# Designing a nanobody against a Chondromyces STAS/SEC14 protein

The target was a STAS/SEC14 domain-containing protein from Chondromyces, possibly just one domain of it. The site was a largely helical surface, and the binder was a nanobody (VHH).

Target sequence: MIEDSFGKHHLRYTAPALIEFTVRGPISEQDAVGITGFITEHTRTQPDVLVLVDVTEMGSMSPGARKLAAVSAEQVAYRVLAFHGASFQTRLLVTLTIGAMRLLSDSNHEVRFFKSPTEARTWIEARHHALYAAVPTRRSGTF

Starting nanobody: EVQLVESGGGLVQAGGSLRLSCVASGIGANLGQMAWYRQPPGNERDWVATIVKDFPVYADSVKGRFTVSRDNAKNTLYLQMNSLEPEDTATYYCWDFGRGIWGQGTLVTVSS

Predicted complex (target, then binder):
Amino acid sequence: MIEDSFGKHHLRYTAPALIEFTVRGPISEQDAVGITGFITEHTRTQPDVLVLVDVTEMGSMSPGARKLAAVSAEQVAYRVLAFHGASFQTRLLVTLTIGAMRLLSDSNHEVRFFKSPTEARTWIEARHHALYAAVPTRRSGTF
Amino acid sequence: EVQLVESGGGLVQAGGSLRLSCVASGIGANLGQMAWYRQPPGNERDWVATIVKDFPVYADSVKGRFTVSRDNAKNTLYLQMNSLEPEDTATYYCWDFGRGIWGQGTLVTVSS
Repeated sequence: MIEDSFGKHHLRYTAPALIEFTVRGPISEQDAVGITGFITEHTRTQPDVLVLVDVTEMGSMSPGARKLAAVSAEQVAYRVLAFHGASFQTRLLVTLTIGAMRLLSDSNHEVRFFKSPTEARTWIEARHHALYAAVPTRRSGTF
Repeated sequence: EVQLVESGGGLVQAGGSLRLSCVASGIGANLGQMAWYRQPPGNERDWVATIVKDFPVYADSVKGRFTVSRDNAKNTLYLQMNSLEPEDTATYYCWDFGRGIWGQGTLVTVSS
């Protein structure tokens, strides 16, 4: 498990391919550089990347930060993005950002919103386990 | 097997300019998400600038003075540093996010 912070935002990496991202306040371009860099660095070799995002305290996201997230998505094999704590405004912002990611990266990933942080965590941890523990002669965290 | 090699560092007076290069060897492919970091003497590495495709992002301390760019045909990342200040003195490193590798660094010293 590896953790880091960029501005007030917190990230946790759990091998082989789970990222937990806690948003606290506005996301600047500099924050987005750190966030996208952390995700790319720790998941660059994984075929199915899962991200759990707590957006309860999410503020605005600059146009540059949104664009950087979208263009950076080409370098990460996102499979699942699970969100909890979204207000109506936050859900719109997230949906627009994900739309841009799909257009720029041609990605095919699942997006889910949960009302409960516990439900979101339980669900994505089960998905993470299923994707990486299903092979009888398992390959370790490198593909 | 893949290496990043920085060059272009040196001694320059305040207000001067330098252009750093980072050449990726042994890959034969396009650069992905790349960054410049710097490590001032006795301090941790600080982020300077990132480029993804043709979209650059800069640390506030260098905005308007530094320009990151790349030449994909040469697998080379550039950092044009203008209006240098003594606080810019550091070893400058390039970083390849997709490969998880650092260059060896190039020393920039800005005198008063």

All structures and changes in binding came from computation, not measurement. Residues are numbered sequentially along each chain, not by an antibody scheme.

At the start, the binder's CDR1 formed a hydrogen bond from Q33 to target T36. In CDR2, T50 touched target V33, V52 lay against target L68 and V71, and K53 made a salt bridge with target E74. Binder F55 covered target G64, K67 and L68, while V57 met target E29 and V33. Framework W47 rested on target Q30 and V33, and CDR3 residues W95 and F97 reached target E41 and G37, respectively.

Each mutant was compared with its parent, the best design up to that point.

## CDR1 and the neighboring CDR2

G32V, in CDR1, raised computed binding sharply. Glycine had only grazed target Q75, whereas valine packed against it, and the hydrogen bond from binder Q33 moved from target T36 to T40. The added side chain probably filled space at the interface and may also have steadied the loop. This mutant became the parent.

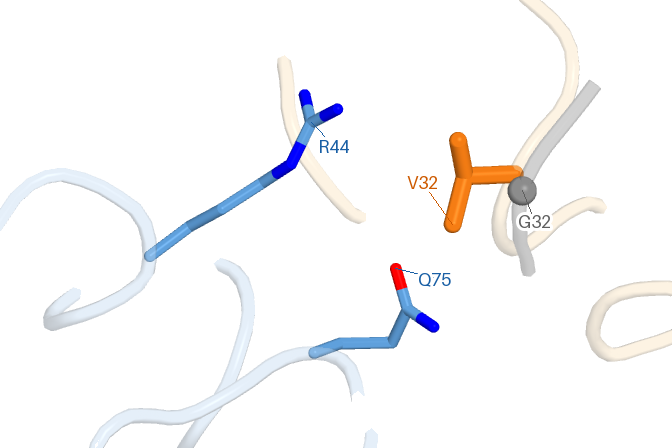
G32V beside target R44 and Q75, with the old side chain gray, the new one orange and target residues blue. The close-ups each come from a single predicted structure, whose polar contacts are dashed; the text goes by what most predictions agree on, which may be fewer bonds.

Q33W, next door, was strongly disfavored by the calculation. Glutamine had both packed against target T40 and hydrogen-bonded to it, but the tryptophan mutant could not be placed reliably. The large, rigid indole may not have fitted.

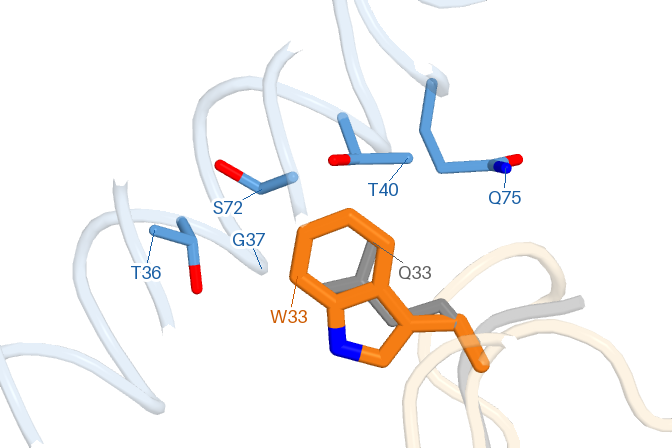
Q33W with target T36, G37, T40, S72 and Q75.

F55Y, in CDR2, was predicted to improve binding. The ring kept the parent's contacts with target K67 and L68, also met G64 and E29, and formed a hydrogen bond to E29. Tyrosine adds only a hydroxyl, a natural partner for a carboxylate, which plausibly helped here. The mutation was carried forward alongside G32V.

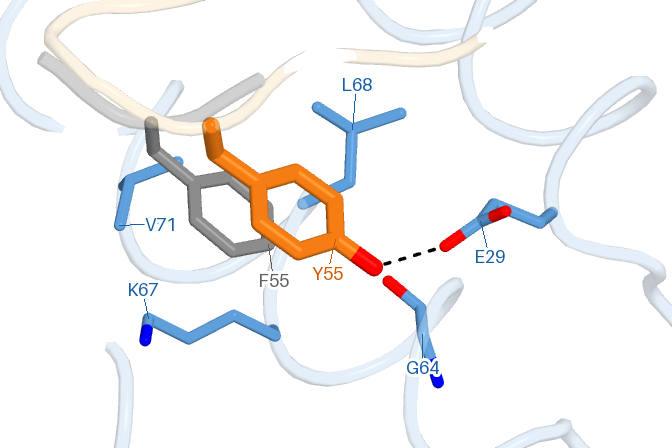
F55Y among target E29, G64, K67 and L68.

Q33W, made on this new parent, left the modelled interaction much weaker. Glutamine's hydrogen bond to target T40 was again given up, and no dependable binding geometry emerged.

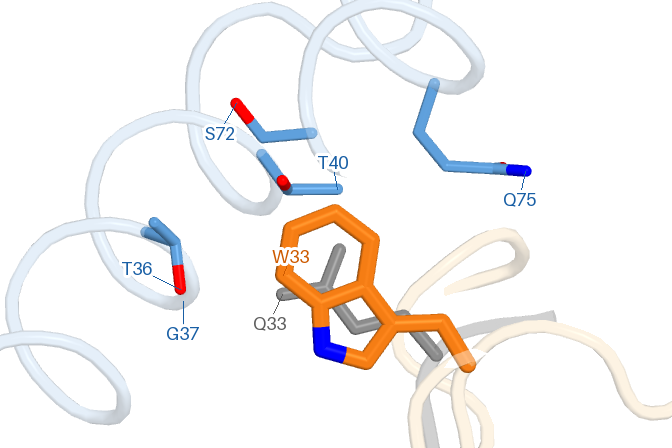
Q33W near target T36, T40 and Q75.

Q33W+K53R was predicted to be highly deleterious. The original residues had engaged target T40 and E74, respectively, but the mutant's placement was uncertain. Arginine preserves the positive charge, and since Q33W alone had behaved similarly, the effect of K53R could not be judged.

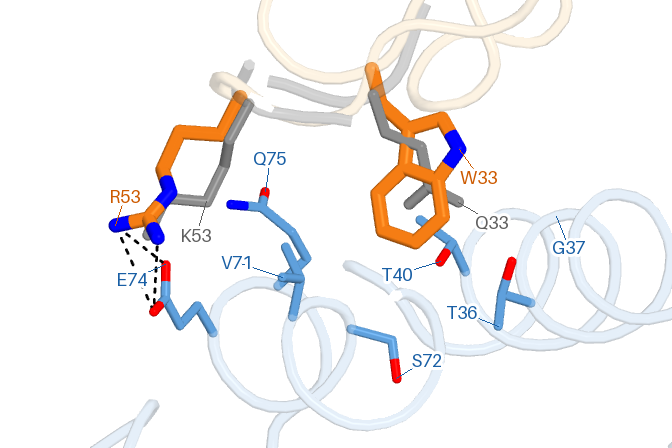
Q33W+K53R with target T36, T40, V71 and E74.

With Q33Y, computed binding fell steeply. The glutamine that had met target T40 was gone, and the complex was too uncertain to read new contacts from. A second aromatic behaving like tryptophan suggested limited room at binder position 33.

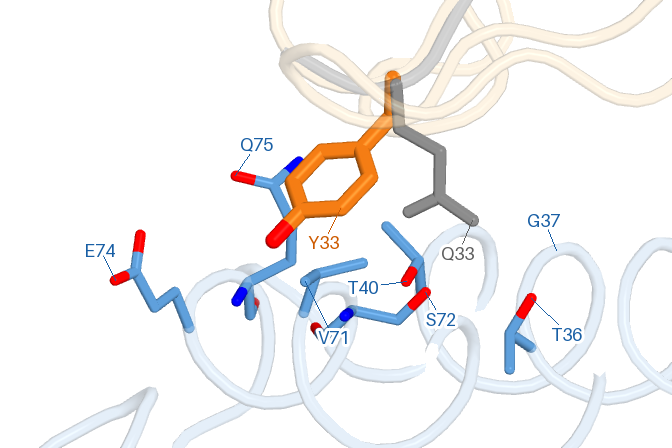
Q33Y laid onto the parent's pose, near target T36, T40, S72 and Q75.

The calculation heavily disfavored V32H+Q33E. The pair replaced the residues contacting target Q75 and T40, and yielded no trustworthy pose. Histidine's bulk or the cost of partly burying a glutamate could have been responsible, but neither mutation was tested alone.

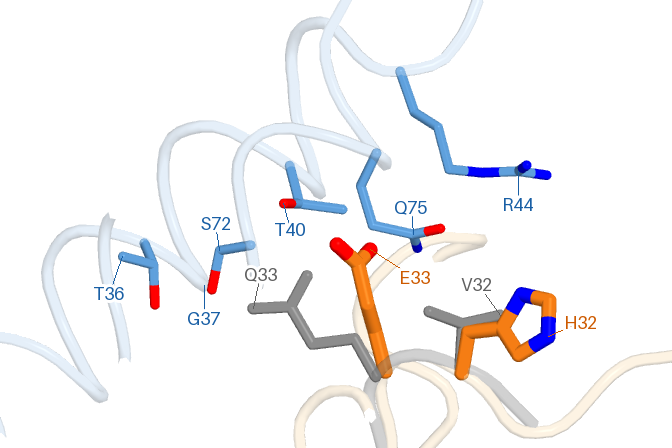
V32H+Q33E superimposed on the parent's pose, with target T36, T40, R44 and Q75.

K53Y was predicted to impair binding severely. Lysine had lain along target E74 and paired with its charge, while the mutant had no well-defined placement. Tyrosine cannot form a salt bridge, so that pairing was probably important, although the ring's bulk may also have mattered.

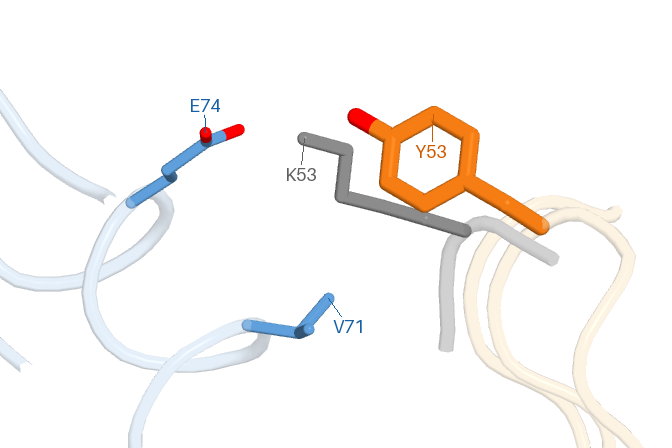
K53Y beside target V71 and E74.

Q33W+V57L greatly weakened the modelled interaction. In the parent, Q33 had met target T40, and V57 had met target E29 and V33. The mutant's contacts could not be assigned with confidence, and because tryptophan alone could account for this, little was learned about leucine.

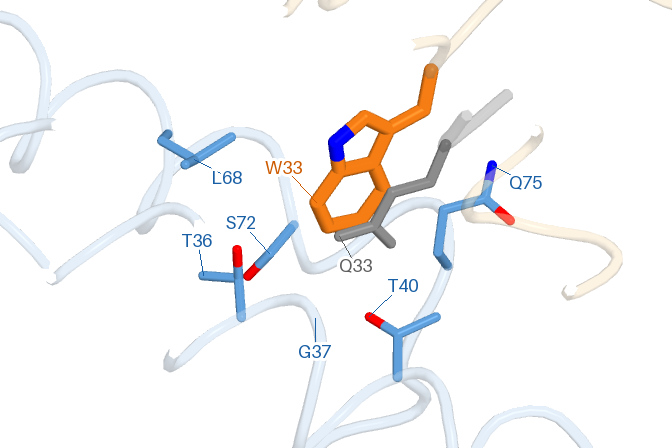
The Q33W mutation of this pair, with target T36, T40, L68 and Q75.

## CDR3 near target R44

R99Y sent computed binding far down. Arginine and tyrosine both merely brushed target R44, so the contacts did not explain the result. Even a residue at the margin of an interface may not be free to change.

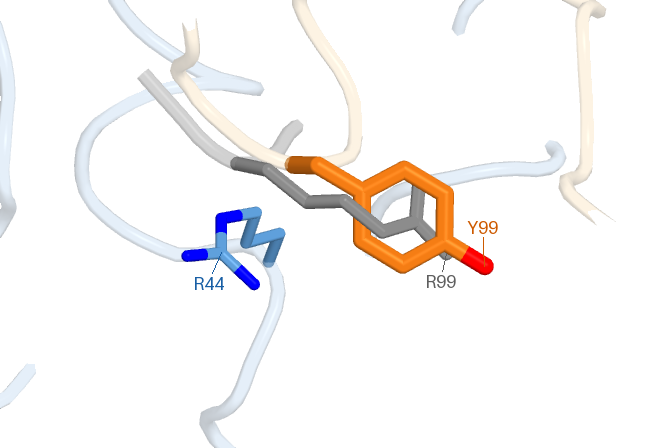
R99Y next to target R44.

## CDR2 between target E29 and L68

Y55M was predicted to be deleterious. Methionine kept target K67 and L68 and reached V71, but lost G64 and all contact with E29, including the hydrogen bond. Nearby packing also shifted, with binder W47 and V57 leaving target V33. A flexible nonpolar chain apparently replaced only part of what the phenol ring had offered.

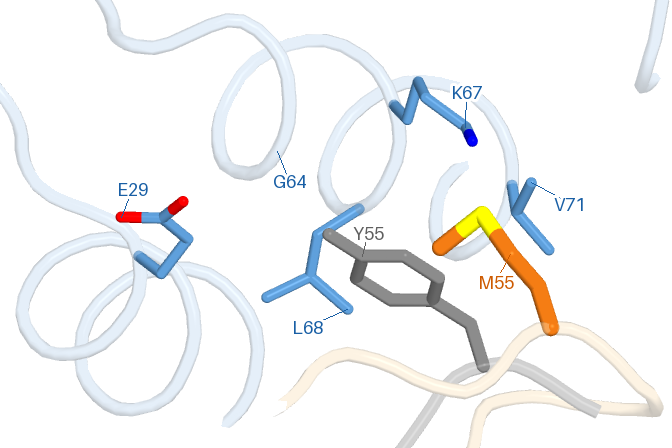
Y55M with target E29, G64, K67, L68 and V71.

For Y55W, the modelled interaction got much weaker. Tryptophan stayed on target K67 and L68 but gave up E29 and G64. New contacts from binder K53 to target V71 and from binder V57 to target L68 did not compensate. Being aromatic seemed insufficient without a suitable ring shape.

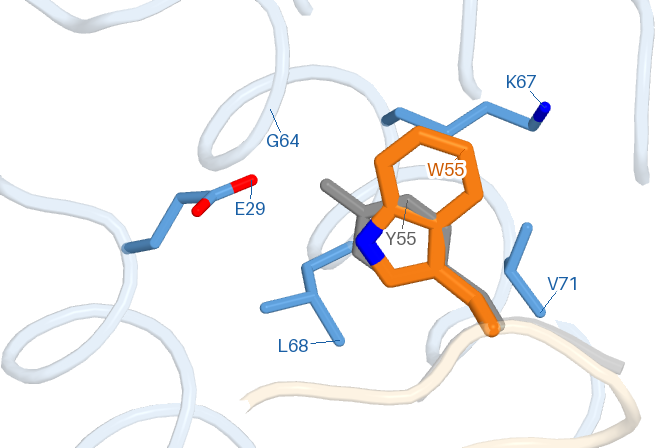
Y55W among target E29, G64, K67 and L68.

V57I was strongly disfavored in the calculation. Isoleucine retained target E29 but lost target V33, and among other shifts, binder Y55 lost its hydrogen bond to E29. One extra carbon may have been enough to disturb how CDR2 sat.

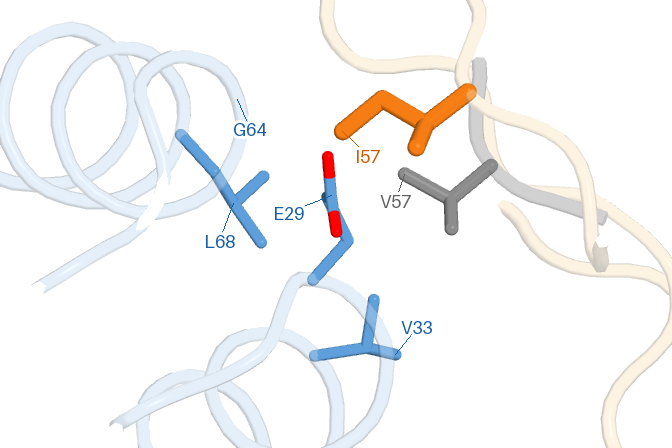
V57I near target E29, V33, G64 and L68.

## CDR3 over target G37

Computed binding dropped markedly with F97I. Both side chains lay against target G37, so the contacts alone gave no explanation. A glycine leaves a flat patch on a helix, which a ring may cover better than a branched chain.

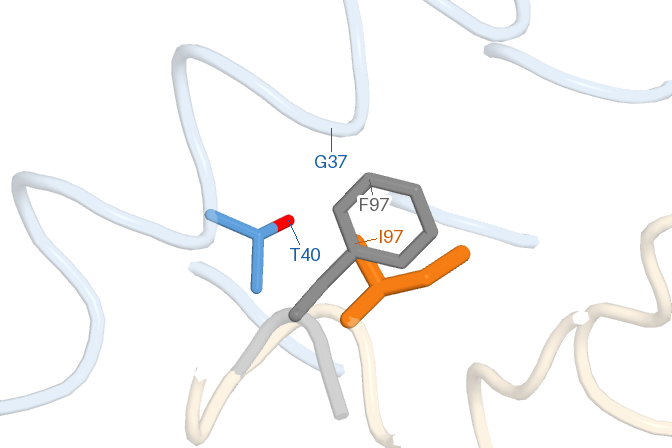
F97I beside target G37 and T40.

F97L was predicted to impair binding greatly. Leucine kept target G37 and added target V33, while binder Y55 and W95 lost their packing against target E29 and E41, respectively. As with isoleucine, hydrophobicity alone did not appear to substitute for phenylalanine's shape.

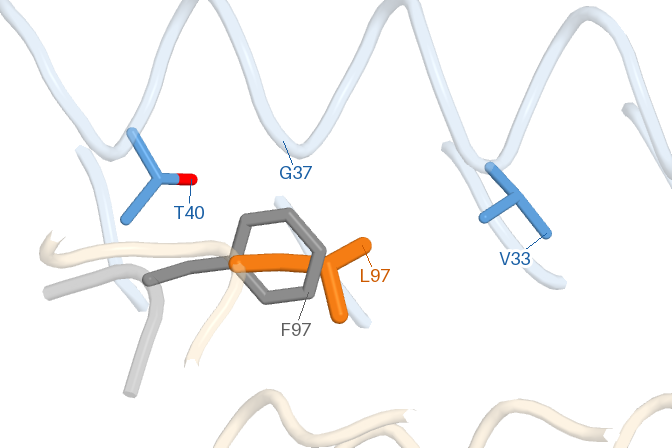
F97L with target V33, G37 and T40.

## CDR1 and CDR2 around target V71

Q33L+V52A was favored by the calculation. Binder position 33 exchanged its contact and hydrogen bond with target T40 for packing against V71 and Q75. The smaller A52 kept target V71 but released L68 and S72.

Elsewhere, binder V32 gained target E74, binder F97 gained target T36, and binder K53 moved its packing from target E74 to V71 while keeping the salt bridge. Binder T50 left target V33, and Y55 lost its hydrogen bond to target E29, so that bond was evidently dispensable in this setting. Alanine may have made room for leucine around V71, but neither mutation could be credited separately. Both entered the parent.

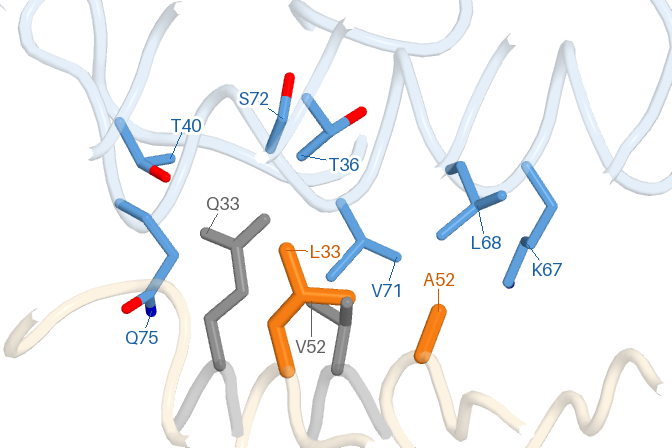
Q33L+V52A with target T40, L68, V71, S72 and Q75.

## CDR3 and CDR2 at target G37 and G64

F97I, on the parent carrying L33 and A52, made the modelled interaction far weaker. Phenylalanine had spanned target V33, T36 and G37, with backbone hydrogen bonds to T40 and R44. Isoleucine retained only T36 and the bond to T40, and binder G98 lost its backbone hydrogen bond to target Q75. The ring probably helped seat CDR3 along the helix.

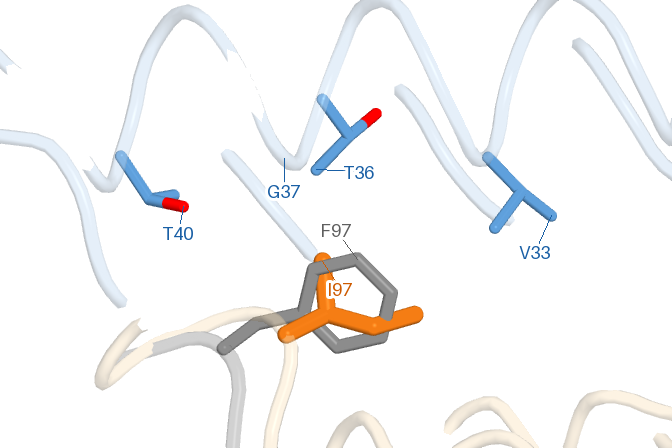
F97I near target V33, T36, G37 and T40.

Y55L was predicted to be strongly deleterious. Leucine touched target G64 and K67, just as tyrosine had, so the local contacts did not account for the change. Binder V32, however, lost target E74 and Q75, hinting that the ring influenced how the nanobody sat beyond CDR2.

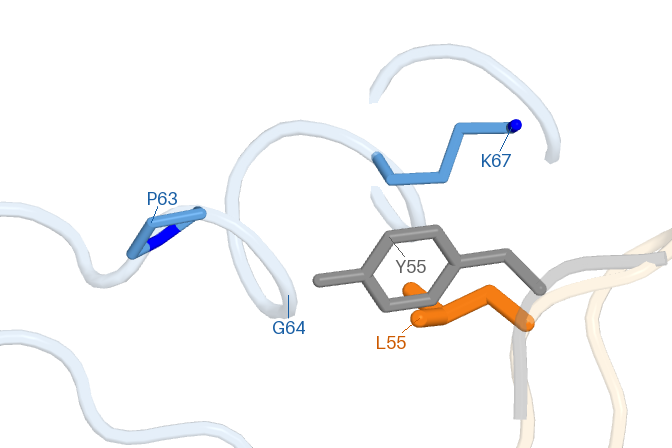
Y55L beside target P63, G64 and K67.

## The whole interface

The best design was G32V+Q33L+V52A+F55Y. Its computed binding was far stronger than that of the starting nanobody, and its interface was predicted with confidence.

Final nanobody: EVQLVESGGGLVQAGGSLRLSCVASGIGANLVLMAWYRQPPGNERDWVATIAKDYPVYADSVKGRFTVSRDNAKNTLYLQMNSLEPEDTATYYCWDFGRGIWGQGTLVTVSS

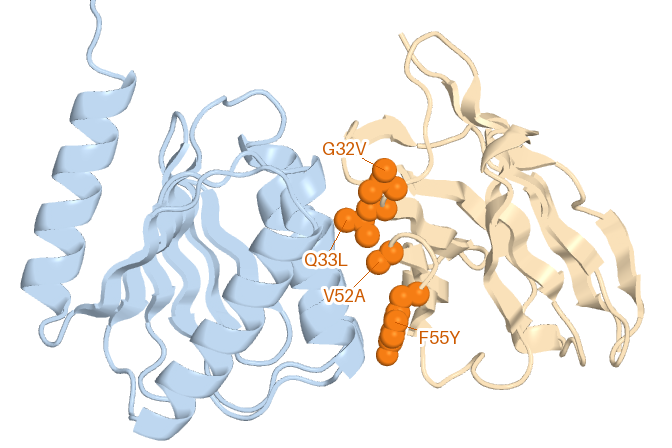
The final complex, with the target pale blue, the binder pale orange and side chains that differ from the start as orange spheres.

Against this target, the predictions favored compact nonpolar side chains around target V71 and Q75: valine at binder position 32, and leucine at 33 together with alanine at 52. Beside them, they favored keeping binder K53 paired with target E74. They also preferred a single aromatic ring over each of the site's helical glycines, with binder Y55 at target G64 and K67, and binder F97 at target V33, T36 and G37. Backbone hydrogen bonds at binder F97 and G98, and packing by W47 and V57, completed the modelled interface.

The calculations argued against aromatics at binder position 33, tyrosine at 53 or 99, tryptophan at 55, isoleucine at 57 and the V32H+Q33E pair. They likewise disfavored every nonaromatic replacement tried at 55 and 97, where shape seemed to matter more than hydrophobicity alone.